# A nanobody against the strands and loop of ToxS

A histidine lies among valines and an isoleucine on the strands of ToxS, a transmembrane regulatory protein from Photobacterium. This patch and a nearby loop formed the site for a 126-residue nanobody. All structures were computed, and every verdict on binding is a prediction from a modelled interface, not a measurement.

Target sequence, possibly a single domain: MSVKTKHSHFSVFCKQYWAFIVLALSTSFSAWLYFSSDYKQEQLLMSREWQSMSVSRIEAMQLEQLGMLRRVEQSSHVVYLPNKTYSRITLLKLFSESEQPLTLHISESGKWDISGGYLLTEPLEFKDITSGQNKDFQSHHLAIVKQVFRMDAQQSRRIDIINKKSLLLTSLTYGSSILYSL

Starting nanobody: DVQLVESGGGLVQAGGSLRVSCAASGRTLSDYTVGWFRQAPGKEREFVAAIYVRFNIKYYADSVKGRFTISRDSAKNTVYLQMNSLKPEDTAVYYCAAYPLASPGNPYYDEDYDYWGQGTQVTVSS

Modelled complex:
């Protein structure tokens, strides 16, 4: 009697609580995986200085209001700082009908964050650092740079880790780019 | 705040070489842009060279390009300016300056630099 009753109550107790216990463990494990993923991506992003390179030809035709650009070559160095700011130095080479490319050096800063596997950036300030020229020359070049960077800046990009020294950033508008670390 | 101390100035004959140093304390220079400026008596302060320490990206004034080399030593938290083929026109007080990487600036403009050393005298005799 008591042994059968004890097994009967124990069996009902296991049936009632086991499903809730499994649900709680599964939910906790899923939450742990979710938060751990963003944290790992943040740590990797901050751990290194990153570089990127790109060449664009079709976009130069779409920017005809800025002149007759045929090709834009972009090379960047970027660091993502623990205070959630980033600093980027970009070399732009603008190829037109002339044989001499226009070379610009651009300093950029802004805010960054990672949310749900996406890198979010908000550029706050750009400076033309090509030379010590006065503001009138810098203002003209900066207008061209802002238009080019508007196509790449202020975007949500998915981060995919390729390996310890390579990241893939994917945008719906501009496709994918790769960040390399040396 | 970062504190900058220049050293290595002195007297040298024309055609000679001299290395000046900018040692930092308080913060690592890898988070800064470091520049060298010089001021001769009766003249305005002028840009000489700058380095984005983190990226090792370097800029030079046209008057010193090919003769001066800016470099970094992360272990000593120090930036160097190696001055070769010195001319009497290079005689000036040389100042080290820095501004944070997180605050974009133009490395050619002295007004964009937040922190300054007291300077070191370099004299080139003919």
């Amino acid at each position: 009697m008591s042994v059968k009753t004890k097994h009967s109550h124990f069996s009902v107790f296991c049936k009632q609580y086991w499903a809730f216990i499994v649900l709680a463990l599964s939910t906790s494990f899923s939450a742990w995986l979710y938060f751990s993923s963003d944290y790992k991506q943040e740590q990797l992003l901050m751990s290194r200085e990153w570089q990127s390179m790109s060449v664009s030809r079709i976009e130069a035709m779409q920017l005809e209001q800025l002149g007759m650009l045929r090709r834009v070559e972009q090379s960047s160095h970027v660091v993502y700082l623990p205070n959630k700011t980033y600093s980027r130095i970009t070399l732009l080479k603008l190829f037109s009908e002339s044989e001499q490319p226009l070379t610009l050096h651009i300093s950029e800063s802004g805010k960054w964050d990672i949310s749900g596997g996406y890198l979010l950036t908000e550029p706050l300030e750009f400076k033309d650092i090509t030379s010590g020229q006065n503001k009138d020359f810098q203002s003209h070049h900066l207008a061209i740079v802002k238009q080019v960077f508007r196509m790449d800046a202020q975007q949500s990009r998915r981060i995919d880790i390729i390996n310890k020294k390579s990241l893939l950033l994917t945008s719906l508008t501009y496709g994918s780019s790769i960040l390399y670390s040396l | 705040d970062v504190q900058l101390v220049e050293s290595g100035g002195g007297l040298v004959q024309a055609g000679g070489s001299l290395r000046v140093s900018c040692a930092a304390s308080g913060r690592t220079l890898s988070d800064y842009t470091v520049g060298w400026f010089r001021q001769a008596p009766g003249k305005e302060r002028e840009f000489v060279a700058a380095i984005y320490v983190r990226f090792n990206i370097k800029y030079y004034a046209d008057s010193v390009k090919g003769r001066f080399t800016i470099s970094r030593d992360s272990a000593k938290n120090t930036v160097y300016l190696q001055m070769n083929s010195l001319k009497p026109e290079d005689t000036a007080v040389y100042y080290c300056a820095a501004y944070p990487l997180a605050s974009p600036g133009n490395p050619y403009y002295d007004e964009d630099y937040d922190y300054w050393g007291q300077g070191t005298q370099v004299t080139v005799s003919s």

Numbering is sequential along each chain, not by an antibody scheme. Mutations were always in the nanobody, and each mutant was compared with the parent sequence, the best design up to that point.

## CDR2 on the strands

F55N scored far below the parent sequence. Phe55 had rested against target Glu49, His77, Val78, Val79 and Ile89, and the mutant had no reliable placement. A small polar amide probably could not cover this largely nonpolar patch.

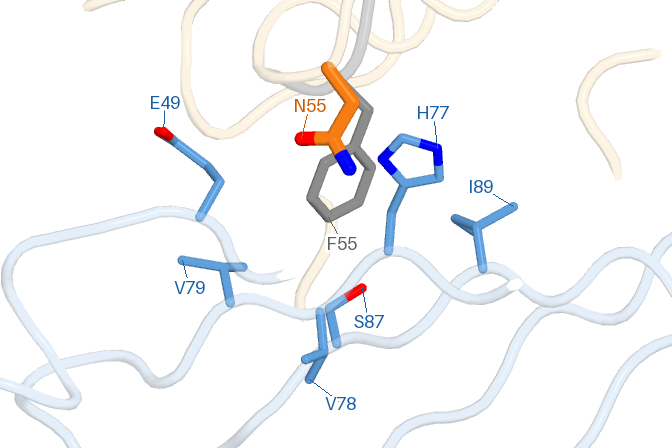
F55N laid onto the earlier pose by target His77, Val79 and Ile89, with the old side chain gray, the new one orange and target residues blue. Here and below, any dashes link polar atoms that lie close in one sampled model; some don't hold up in repeat predictions, and the text doesn't count them.

I57S also fell far below the parent sequence. Ile57 had shared target His77 and Ile89 with Phe55, and serine left the docking uncertain, perhaps for want of hydrocarbon bulk.

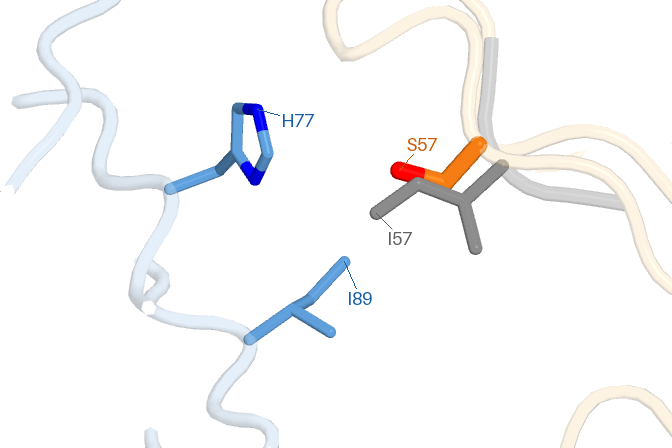
I57S beside target His77 and Ile89.

## CDR3 at the target loop

Y108H scored above the parent sequence and was carried forward. Tyr108 had lain against target Ser131 and Gly132, whereas histidine touched only Ser131. Meanwhile, nanobody Tyr59 gained contact with target Ile129. The smaller ring may have let the nanobody settle closer.

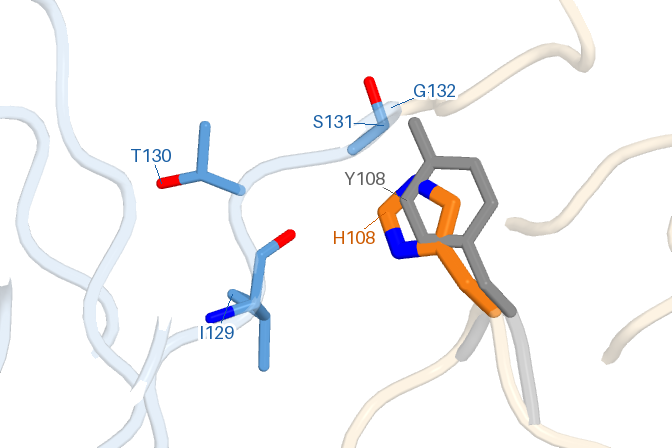
Y108H with target Ile129 through Gly132.

H108Q came in far below its new parent. The histidine ring had leaned on target Ser131, but glutamine gave no dependable pose. Polarity alone was apparently insufficient, and a flat ring may suit this loop better than a flexible amide.

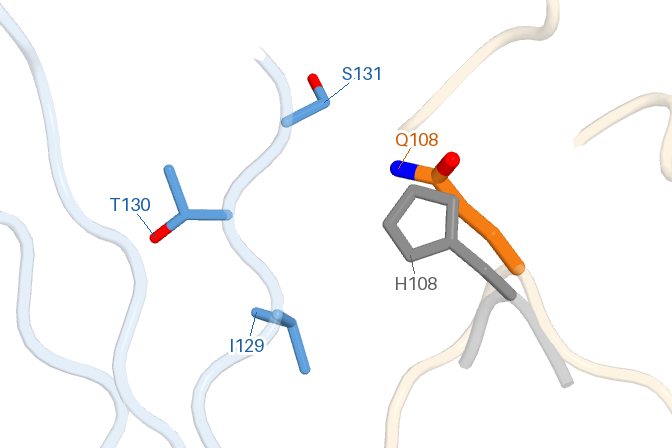
H108Q near target Ile129, Thr130 and Ser131.

## The strand face and its edges

I57Q scored far below the parent sequence. Glutamine is longer than serine, yet it too left no trustworthy complex. Together, the two mutants suggested that the spot against target His77 and Ile89 called for a nonpolar side chain.

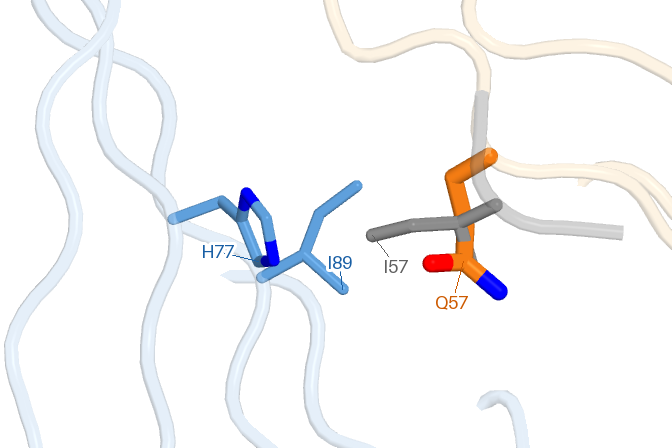
I57Q beside target His77 and Ile89.

With R54Y, the design landed far below the parent sequence. Arg54 had lain against target Glu49 and formed a salt bridge with it. Tyrosine still touched Glu49, hydrogen-bonded to its backbone and reached Val79, but these contacts apparently could not replace the charge pair.

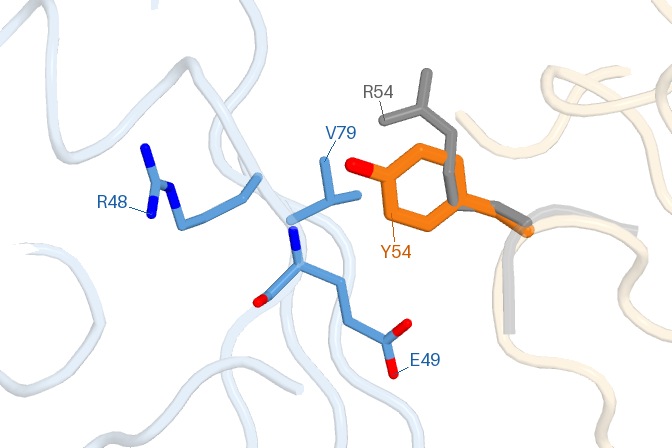
R54Y with target Arg48, Glu49 and Val79.

L101P+H108Y scored far below the parent sequence. Leu101 had made a backbone hydrogen bond to target Ser87 and His108 had touched Ser131, while the mutant could not be placed with confidence. Proline lacks a backbone NH and restricts loop shape, making it a plausible cause, but the mutations also undid the earlier gain at 108.

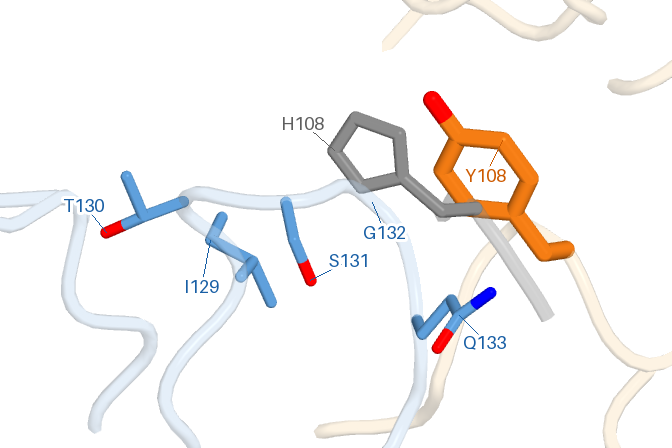
The H108Y part of the pair, with target Ile129 through Gln133.

F55Y ended far below the parent sequence. Although it added only a hydroxyl to the ring covering target His77, Val78, Val79 and Ile89, the pose became uncertain. Burying a polar group there may have been costly.

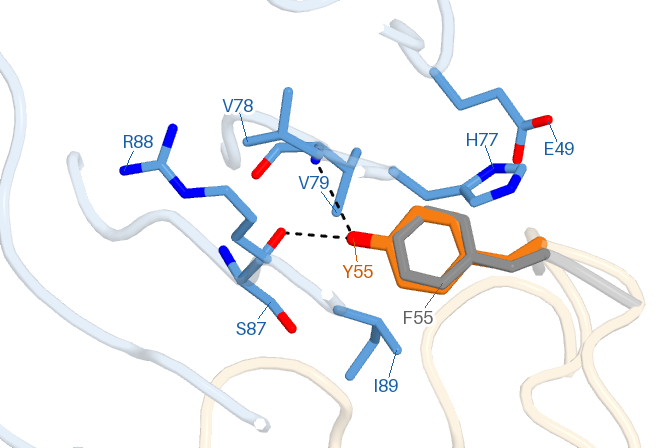
F55Y among target His77, Val79, Ser87 and Ile89.

R54N scored below the parent sequence. Asparagine stayed against target Glu49 but could not form the salt bridge. Both neutral replacements had now lost ground, pointing to a role for the positive charge. The contacts did not explain why asparagine cost less than tyrosine.

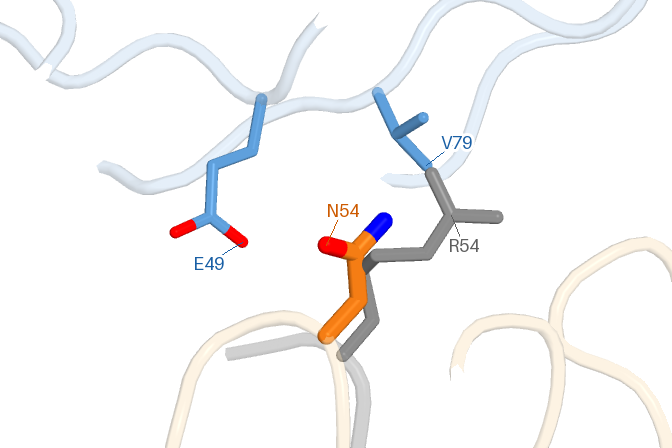
R54N near target Glu49 and Val79.

## Around target His105, Ile129 and Ser131

Y59D+P107R dropped far below the parent sequence. Tyr59 had hydrogen-bonded to target His105 and packed against it and Ile129, which Pro107 also touched. No convincing pose remained. Two charges beside a nonpolar isoleucine were probably unfavorable, though their effects could not be separated.

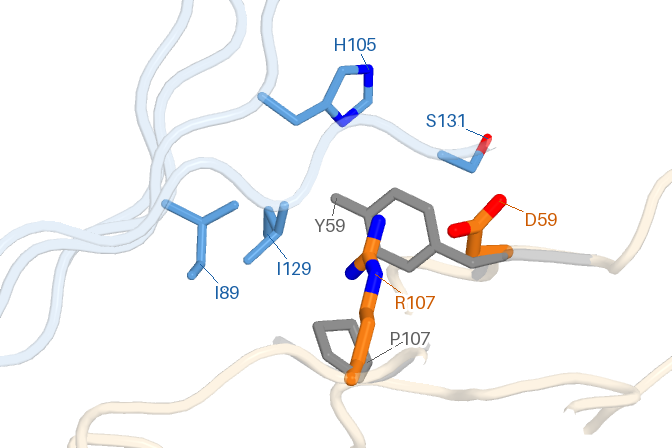
Y59D+P107R laid onto the earlier pose by target Ile89, His105, Ile129 and Ser131.

F55S+H108F scored far below the parent sequence and had no settled binding mode. It replaced the ring on the target's strand patch with a small alcohol, and made the ring at target Ser131 nonpolar. The serine fitted the pattern of earlier losses at 55, but neither mutation was tested alone.

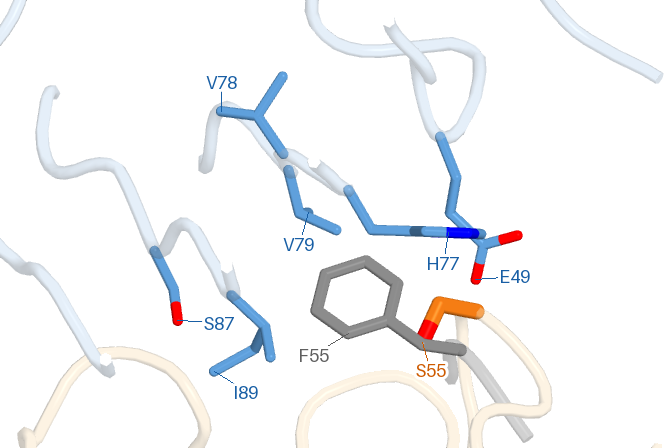
The F55S part of the pair, among target His77, Val79 and Ile89.

Y59Q likewise sat far below the parent sequence, with its placement unresolved. Glutamine can form hydrogen bonds, but it probably lacked the reach and flat surface that Tyr59 had offered target His105 and Ile129.

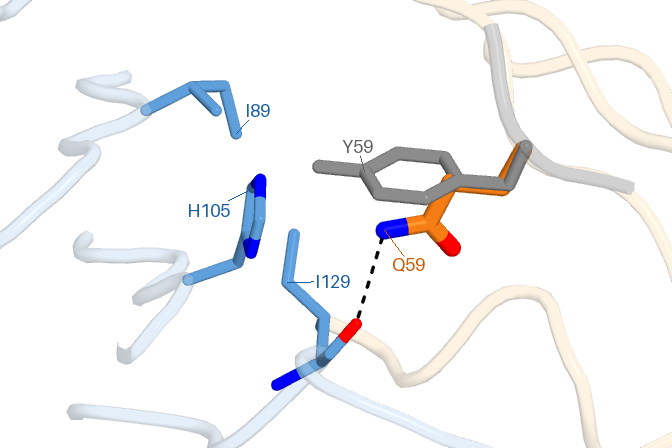
Y59Q near target Ile89, His105 and Ile129.

## Across the strands, from CDR3 to CDR2

P104V scored above the parent sequence and was kept. Pro104 had touched target Ser109 and Glu125, and valine extended this to Ser107, Glu108 and Lys127. Elsewhere, nanobody Tyr59 left target Ile129, while nanobody Tyr109 and Glu111 lost their packing and salt bridge, respectively, with target Lys135. A branched side chain on a freer backbone may have fitted the strands well enough to outweigh those losses.

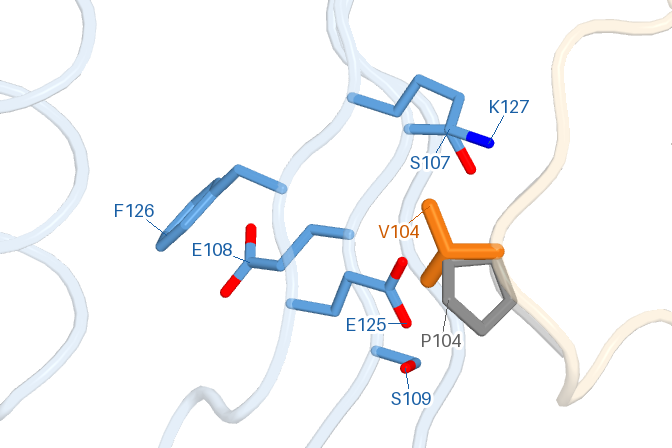
P104V with target Ser107, Glu108, Ser109, Glu125 and Lys127.

F55Y, repeated with Val104 present, scored below the parent sequence. This time it held a pose, keeping most of the ring's packing and hydrogen-bonding to the backbone of target Val79 and Ser87. However, nanobody Arg54 lost its salt bridge to target Glu49, and nanobody Leu101 stopped packing against Ser87. Accommodating the hydroxyl seemed to disturb its neighbors.

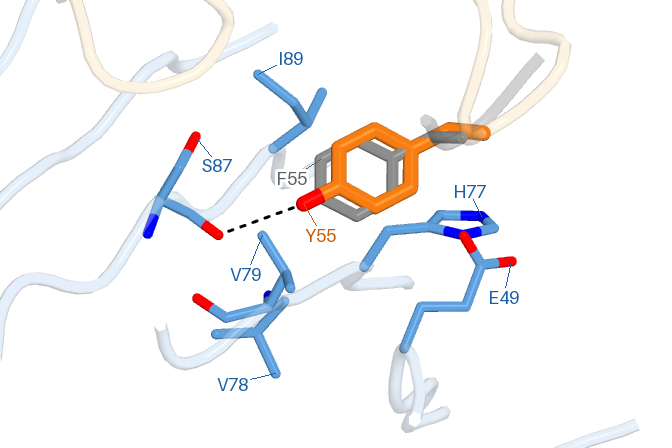
F55Y among target Glu49, His77, Val79, Ser87 and Ile89.

F55Y+Y59H fell far below the parent sequence and could not be docked reliably. Tyr59 had both touched and hydrogen-bonded to target His105. Since F55Y alone had cost less on this parent, the shorter histidine probably added to the damage.

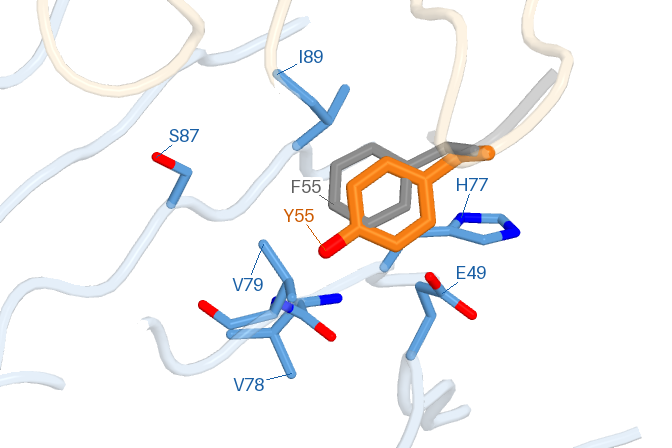
The F55Y part of the pair, laid onto the earlier pose by target His77, Val79 and Ile89.

T33A+Y52F scored above the parent sequence and was adopted. Position 33, in CDR1, had no persistent target contact before or after, and Phe52 lay against target Ile89 and Ile129 just as Tyr52 had. Removing a hydroxyl beside two isoleucines may have helped, but the contacts did not explain the gain, and neither mutation could be credited alone.

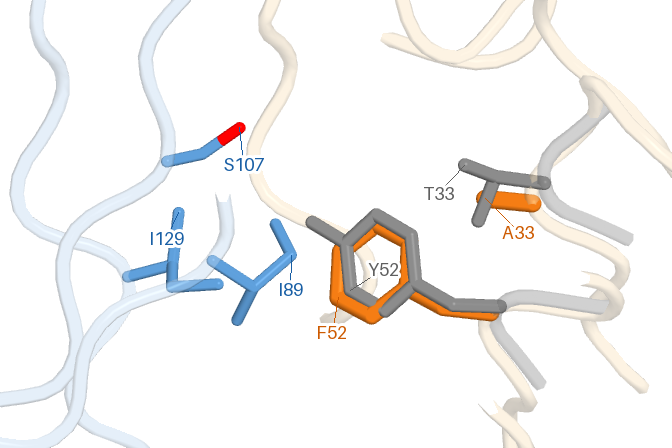
T33A+Y52F with target Ile89, Ser107 and Ile129.

## The whole interface

The best design, T33A+Y52F+P104V+Y108H, scored far above the starting nanobody, and its interface was predicted with confidence.

Final nanobody: DVQLVESGGGLVQAGGSLRVSCAASGRTLSDYAVGWFRQAPGKEREFVAAIFVRFNIKYYADSVKGRFTISRDSAKNTVYLQMNSLKPEDTAVYYCAAYPLASVGNPHYDEDYDYWGQGTQVTVSS

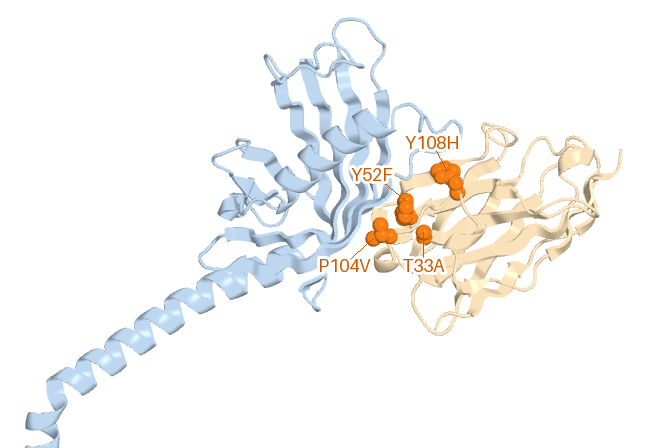
The final complex, with the target pale blue, the nanobody pale orange and the changed side chains as orange spheres.

The predictions favored a nonpolar CDR2 core, with Phe55 over target His77, Val78, Val79 and Ile89, Ile57 against His77 and Ile89, and Phe52 between Ile89 and Ile129. Beside it, they favored a positive Arg54 for target Glu49 and an aromatic, hydrogen-bonding Tyr59 for target His105.

In CDR3, they preferred a small branched Val104 against the target's Ser107, Ser109, Glu125 and Lys127, and a compact polar ring, His108, at Ser131. Nanobody Leu101 on target Ser87, Pro107 on Ile129 and the salt bridge from Asp112 to Lys127 remained, though none was tested alone.

The changes predicted to weaken binding were polar groups at 55 or 57, even a single added hydroxyl at 55, along with a neutral residue at 54, shorter polar residues at 59 and a flexible amide at 108.